Biochemist: How does a binder cover an exposed patch of greasy side chains when charged and polar groups lie right beside it? That is the problem at this largely helical site on a CBS domain-containing protein from Portibacter.

The target sequence is: MMKNQRVIEIMNKDPKCLEKSSPLKSVVELISAHRFSHVPVLSEGKLVGIVSKSDLINRFLQMLNQTSGKFYSKMLMEHIKVEDIMKADPITIHENDDIEYASELLLQGEFHSLIVLNDKDAVTGIVTAYDILKAKSQ

The starting minibinder, 78 residues long, is: QPEVEEAERAKKIIRKLRKRAKRLFIRLLEIDDEDDEEEEEEEEELENQLVDAIAEIIRQQEKYEAVLERAEEEEEEQ

This is the structural model for those sequences.
């Protein structure tokens, strides 16, 4: 009887999440401190988005372009929020789904990560293509 | 004058960090082949350095603005 590997067995558990109204600085500080590749975004406890390290970098560099410094002090401190840089409605998977299904989703959607939910639609993890590759190579 | 010197120091640091961030981004754009493990490690390292530079720019910008706010409060008290 061969045991199917489940997402919960290989996922990165209990990820740090941000509220969609959080300022850009919160994303930067969280990613800088922990080296996260992706951060789930919540609104009132419900998953609404995902922010990647690449998205943060690209958005910041857009702000560097053609601004003489005033843009940073106003936009970063007052107006740019996580919801302004996140990707909305991220692709999700259930923690009890098998890793083969997770692999198929990543391939079909050209995604690098999936947010993992439980039966109550609470975020319980993140699984990446690397996590699946590592698990399959044991 | 100490506030002015502190603000000017923050501006100089921000200017240097912006230049560093732009150089790191150019280096990152030159890495576009994801099928090479050595380049993937270099890409991740450059991204981490970029995020760190961004974090420091934000910290220095906040310092600059705090100095200006203190200077304005001192003028109002006089």

Structural biologist: The structures are predicted, and every statement about binding is computed from them rather than measured. Each round edits the best design so far, which we call the template.

Biochemist: What happens with L50R and I57M, both in the binder's second helix?

Structural biologist: Computed binding goes down sharply. In the template, L50 rests against target I57, and the binder's own I57 against target F60. The variant cannot be placed reliably, so its contacts are unknown. Putting a charge against a hydrocarbon surface is a plausible cost, but the methionine may contribute too.

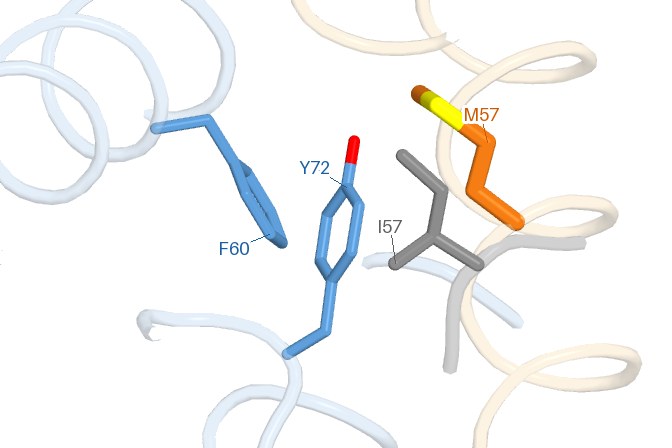
Binder edit I57M beside target F60 and Y72, with the old side chain gray, the new one orange and target residues blue. Dashes in these pictures mark polar contacts in a single prediction; the text follows the consensus of the predictions, so the two can differ.

Biochemist: And R18Y in the first helix, with D52V in the second?

Structural biologist: Predicted affinity is much lower, and no dependable pose emerges. Binder R18 normally lies against target L64 and Y72, while D52 hydrogen-bonds to target S32 and forms a salt bridge with R35. Valine can make neither polar interaction, which may explain part of the loss.

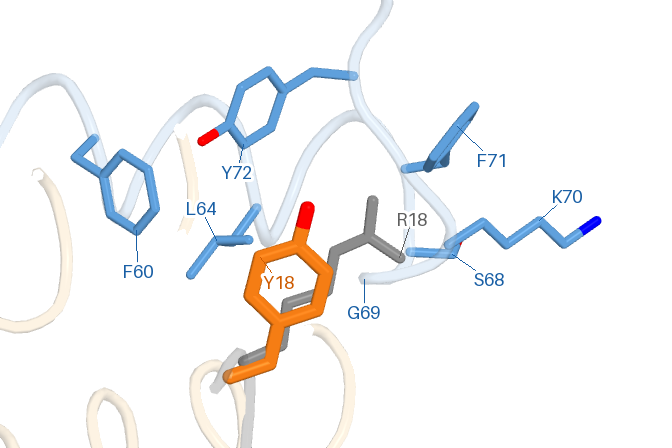
Binder edit R18Y, with target residues including L64, F71 and Y72.

Biochemist: What about I54M and E65L, along the second helix?

Structural biologist: Predicted binding is greatly improved, and both edits enter the template. Binder I54 touches target V28, I57 and F60; the longer, unbranched methionine keeps V28 and F60 and trades I57 for L24 and L56. On the first helix, binder A21 and F25 gain target F60, and K22 gains target L64. Position 65 only grazes target S73 before and after. The contacts suggest that methionine fits better, though the edits are not separated.

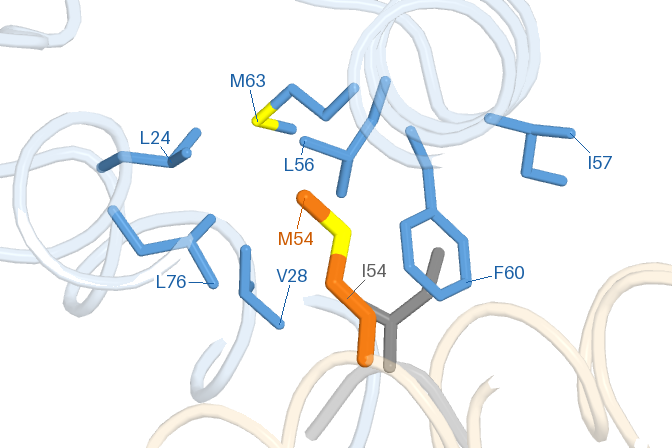
Binder edit I54M among target residues including L24, V28, L56 and F60.

Biochemist: How do F25Y, in the first helix, and E62R, in the second, fare?

Structural biologist: Computed binding goes down. Binder F25 covers target I57, F60, L61 and L64, whereas tyrosine here keeps only L61. Binder E62 pairs with target K25; arginine reaches target M77 but sets a positive charge near that lysine. Lost packing and repulsion could both matter.

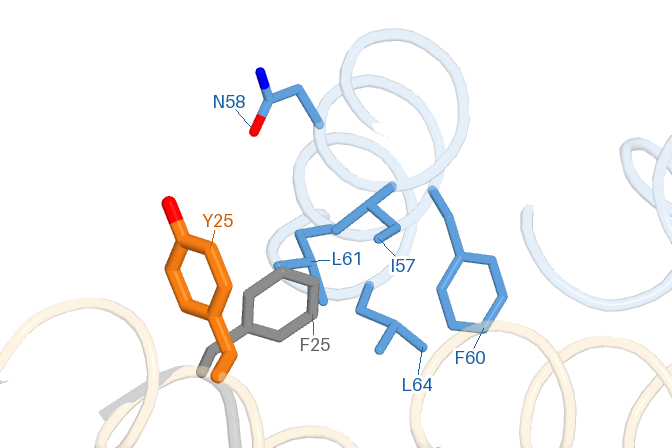
Binder edit F25Y with target I57, N58, F60, L61 and L64.

Biochemist: Suppose L50R comes with I57L.

Structural biologist: That is expected to reduce affinity severely. The template's L50 contacts target I57 and F60, and binder I57 also meets F60, but the variant has no trustworthy placement. Both rounds containing L50R end this way, which casts suspicion on the arginine without testing it alone.

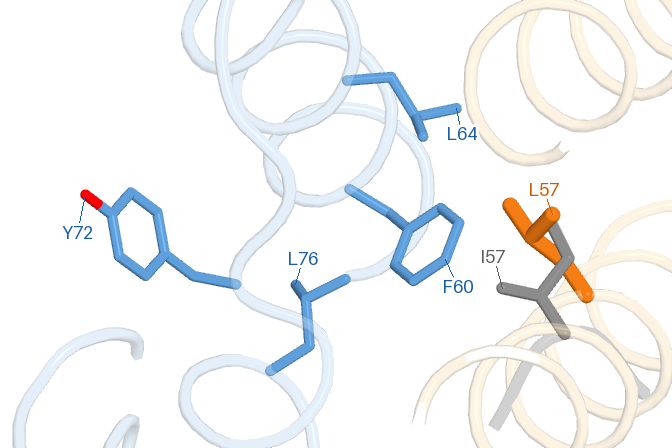
Binder edit I57L near target F60, L64, Y72 and L76.

Biochemist: What do E47K and I58A do to the second helix?

Structural biologist: Predicted binding is strongly reduced, and the binder sits differently. Its E47 lies along target K53 and I57, while the new lysine ends up at target L64, hydrogen-bonded to N65. Binder I58 covers target K25 and V28, but alanine holds no lasting contact. Repulsion from K53 and the loss of hydrophobic bulk may each unsettle the original arrangement.

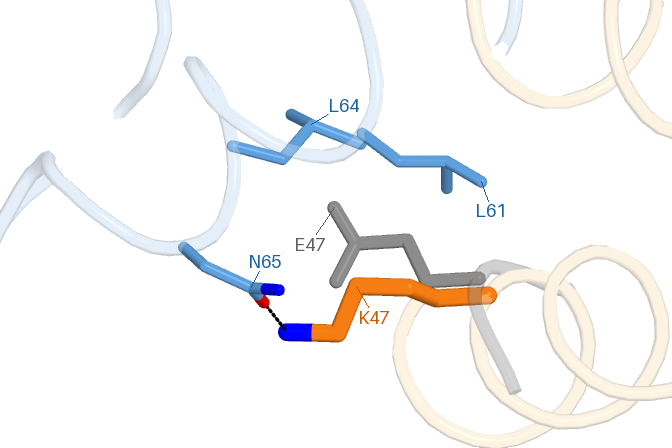
Binder edit E47K, with the old binder laid onto the new pose, near target L61, L64 and N65.

Biochemist: And R18F together with M54I?

Structural biologist: Predicted affinity is far lower. Phenylalanine touches target L64 and F71 but gives up the arginine's hydrogen bond to the L64 backbone. Isoleucine at binder 54 regains target I57 and loses L24 and L56. The first-helix contacts that arrived with methionine also vanish, although binder Q61 gains target Y72. Either edit could be responsible.

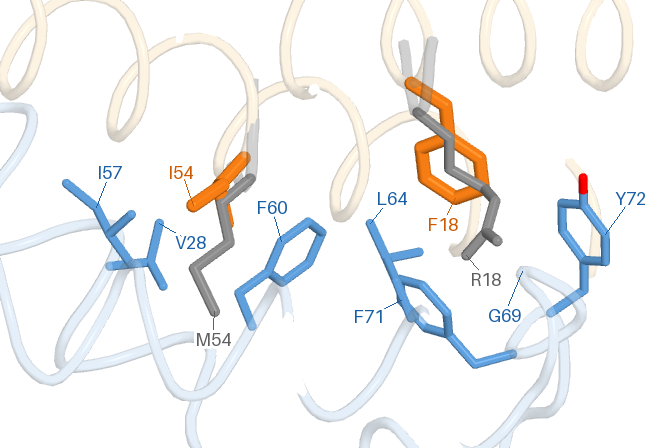
Binder edits M54I and R18F, with target residues including V28, F60, L64 and F71.

Biochemist: What if M54I is paired with E62F?

Structural biologist: Computed binding again drops steeply. Binder F62 exchanges the salt bridge to target K25 for contact with M77 and E78. Binder I54 again misses target L24 and L56, and the same first-helix contacts disappear. That recurring pattern suggests methionine helps seat both helices, though each reversal has a companion edit.

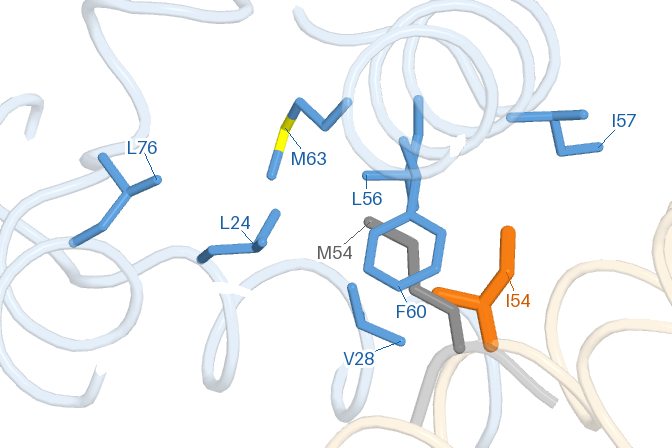
Binder edit M54I, with target residues including L24, V28, L56, I57 and F60.

Biochemist: How does F25Y do alongside I58L?

Structural biologist: Predicted affinity is higher, and the template takes both edits. The pose shifts, and binder L58 keeps target K25 and V28 while adding L24, F60, L76 and M77. Leucine branches farther from the backbone than isoleucine, which may suit this hydrophobic surface. Binder Y25 gives up target F60 and L64, keeps I57 and L61, and hydrogen-bonds to N58. Binder E47 gains a salt bridge to target K53 and a hydrogen bond to S54, while some packing elsewhere is lost. Tyrosine has now appeared in both a loss and a gain, so its own contribution is uncertain.

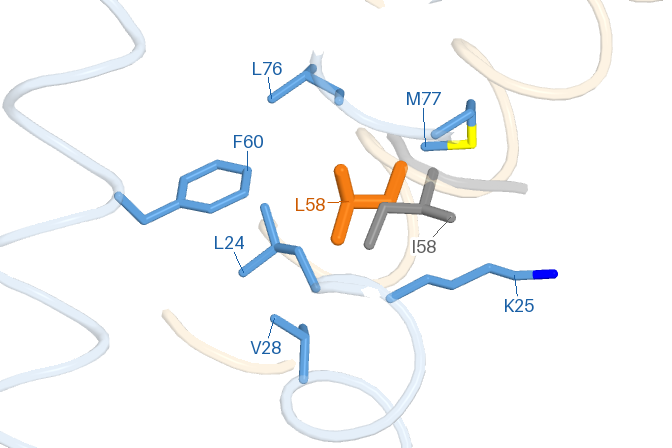
Binder edit I58L amid target L24, K25, V28, F60, L76 and M77.

Biochemist: What comes of M54F and E62L?

Structural biologist: Predicted binding is reduced. Binder M54 reaches target V28, L56, I57 and F60; phenylalanine loses V28 and L56 and picks up L61, perhaps because a rigid ring cannot follow the same path. Binder L62 still touches target M77 but cannot form the salt bridge to K25. Binder E47 also loses its polar interactions.

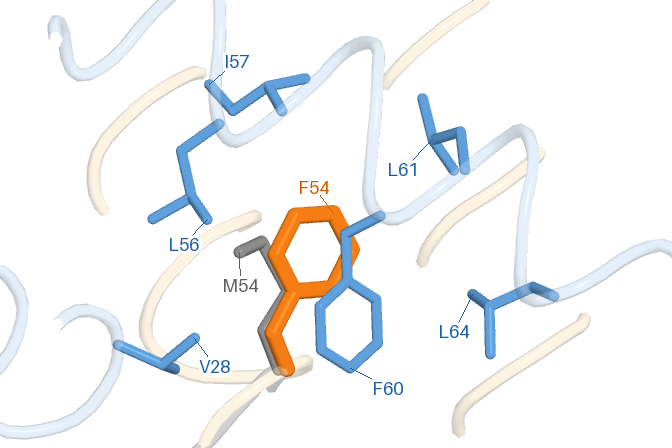
Binder edit M54F, with target residues including V28, L56, F60 and L61.

Biochemist: And E44M with M54L, both in the second helix?

Structural biologist: Computed binding goes down. Binder E44 forms a salt bridge with target K53, whereas methionine there finds no stable partner. Leucine at binder 54 retains only target F60, so being hydrophobic may not be enough at this position. The lost charge pair is another possible cause.

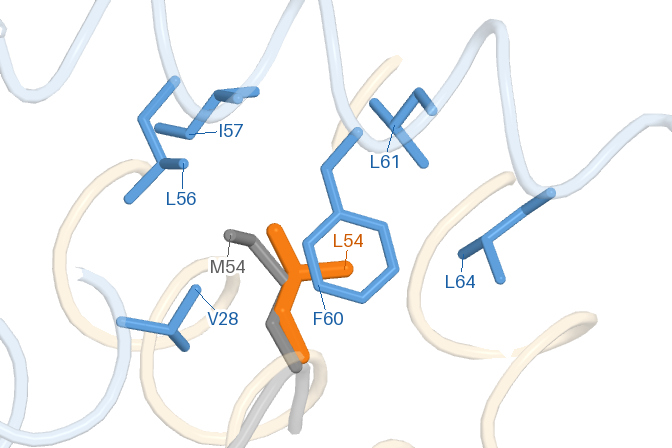
Binder edit M54L, with target residues including V28, L56, I57 and F60.

Biochemist: What about E3N, near the binder's amino terminus, and E47Q?

Structural biologist: Predicted binding is essentially unchanged, so the template stays. Position 3 makes no persistent target contact either way. Binder Q47 still lies against target K53 and I57, without the salt bridge or the hydrogen bond to S54. Those bonds may add little, or a new one from binder R18 to the backbone of target Q66 may compensate.

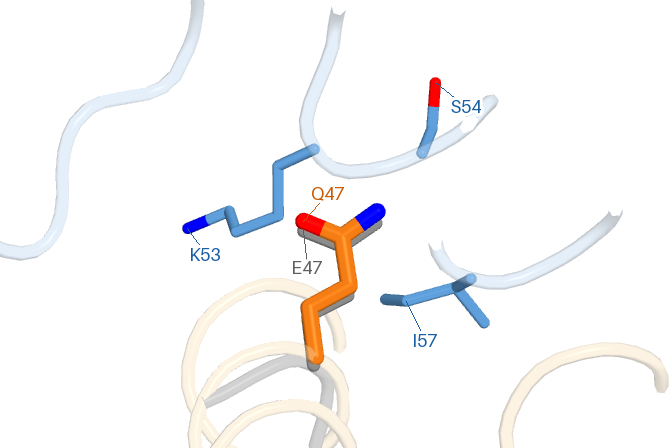
Binder edit E47Q beside target K53, S54 and I57.

Biochemist: How about K22F in the first helix and E69W in the second?

Structural biologist: The pair is expected to reduce affinity. Binder K22 only brushes target L61, L64 and N65, and phenylalanine settles against them. Tryptophan removes a negative charge near target E78 but makes no steady contact. These local changes do not explain the decline. It may arise elsewhere, since binder L58 loses target L24 and L76, and E47 loses its bond to target S54.

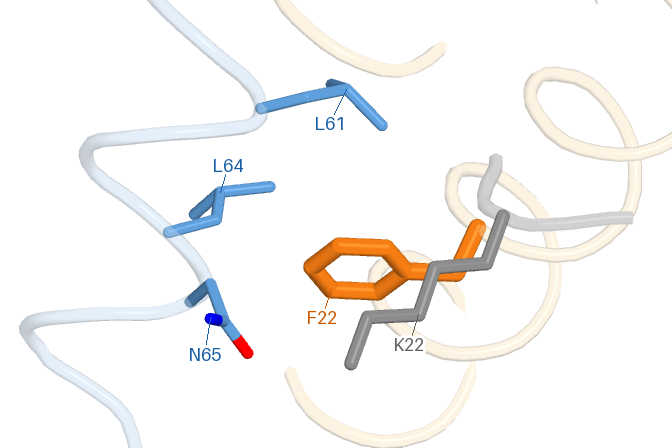
Binder edit K22F next to target L61, L64 and N65.

Biochemist: What do V51W and L58H give, in the second helix?

Structural biologist: Much lower predicted affinity, with no reliable pose. Binder V51 nestles among target I31, S32, K53 and I57, where tryptophan is probably too large. Histidine puts a polar ring where L58 meets a mostly nonpolar surface. Either change could disrupt the fit.

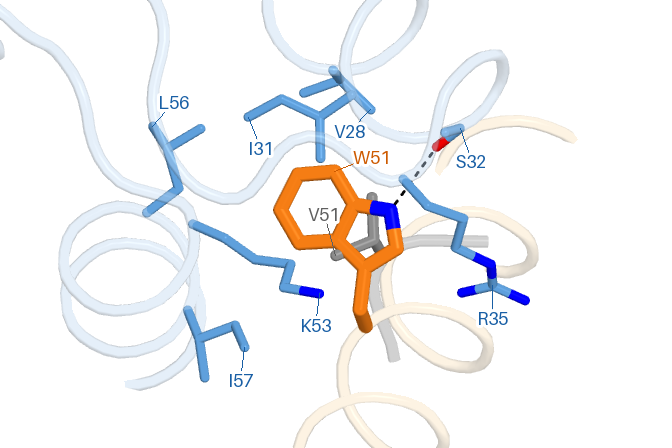
Binder edit V51W, with target residues including I31, S32, K53 and I57.

Biochemist: And K22R with D36G, in the binder's loop?

Structural biologist: Computed binding stays about level, and neither edit is kept. Arginine turns the lysine's glancing contact into a hydrogen bond with the backbone of target L64, without evident benefit. The loop position has no consistent contact with the target as aspartate or glycine.

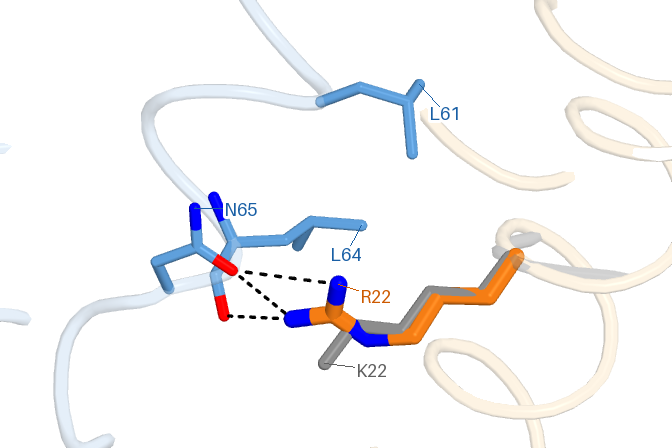
Binder edit K22R near target L61, L64 and N65.

Biochemist: What happens with the neighboring edits V51E and D52E?

Structural biologist: Predicted binding is drastically reduced, and the binder's placement becomes uncertain. Glutamate at 51 would bring a charge into the valine's niche by target I31 and I57. At binder 52 the charge is conserved, but a longer side chain might spoil the geometry with target S32 and R35.

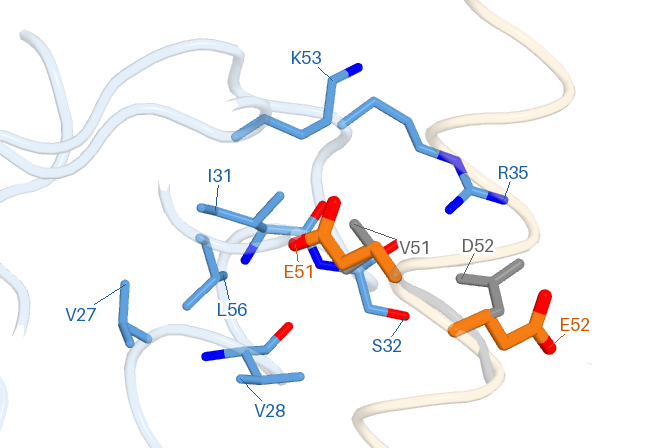
Binder edits V51E and D52E, laid onto the earlier design's pose, with target residues including I31, S32, R35 and K53.

Biochemist: How does E47Q behave with Q60N, farther along the same helix?

Structural biologist: Predicted affinity is about the same, and the template is retained. Binder position 60 has no regular target partner in either form. Q47 again keeps its contact with target K53 and I57 while shedding the polar bonds, which supports the idea that a negative charge is dispensable here.

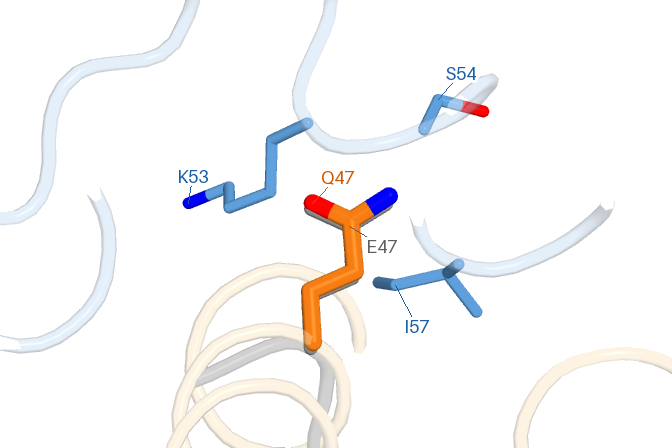
Binder edit E47Q with target K53, S54 and I57.

Biochemist: And R18M with Y25M, on the first helix?

Structural biologist: Computed binding goes down. Binder M18 touches target L64 and F71 but lacks the arginine's backbone hydrogen bond. Binder M25 keeps target L61 while losing I57 and the bond to N58. Contacts also rearrange elsewhere, with gains at target F71 and Y72 and losses at S73 and L76, so the cost cannot be assigned to one edit.

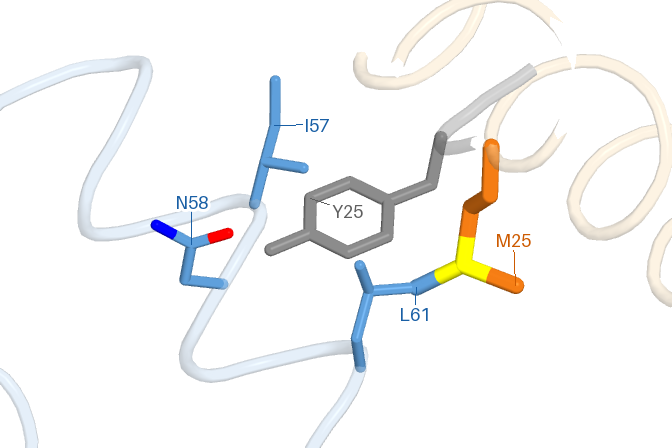
Binder edit Y25M beside target I57, N58 and L61.

Biochemist: Which design comes out best overall?

Structural biologist: The template carrying F25Y, I54M, I58L and E65L, whose predicted affinity is far higher than that of the start.

Its sequence is: QPEVEEAERAKKIIRKLRKRAKRLYIRLLEIDDEDDEEEEEEEEELENQLVDAMAEILRQQEKYLAVLERAEEEEEEQ

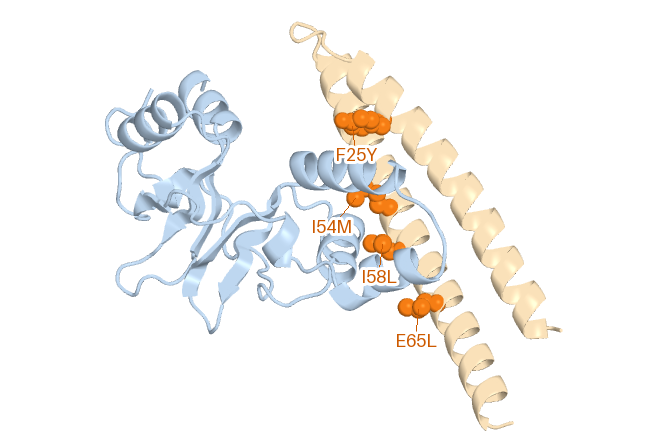
The whole final complex, with the target pale blue, the binder pale orange, and the side chains from F25Y, I54M, I58L and E65L as orange spheres.

Biochemist: So what does this target want from a binder?

Structural biologist: The predictions favor a closely fitted hydrophobic face on the second helix. That means a small V51 by target I31, a flexible M54 reaching target V28, L56 and F60, and L58 spanning target L24, L76 and M77. Binder L50 and I57 flank these, against target I57 and F60 respectively. In the final pose, binder L65 extends the face toward target K74 and M77.

Around that core, they favor complementary polar groups: binder E44, D52 and E62 facing target K53, R35 and K25 respectively, R18 bonding to the backbone of target L64, and an aromatic ring at binder 25 over target I57 and L61. Binder 47 accepts glutamate or glutamine.

They disfavor charge at binder 50 or 51, a bulky ring at 51, alanine or histidine at 58, branched or aromatic replacements for M54, and positive charge at 47 or 62 opposite the target's lysines. Because the edits come in pairs, each of these preferences is an inference, but together they suggest that side-chain shape matters more here than simply adding hydrophobic surface.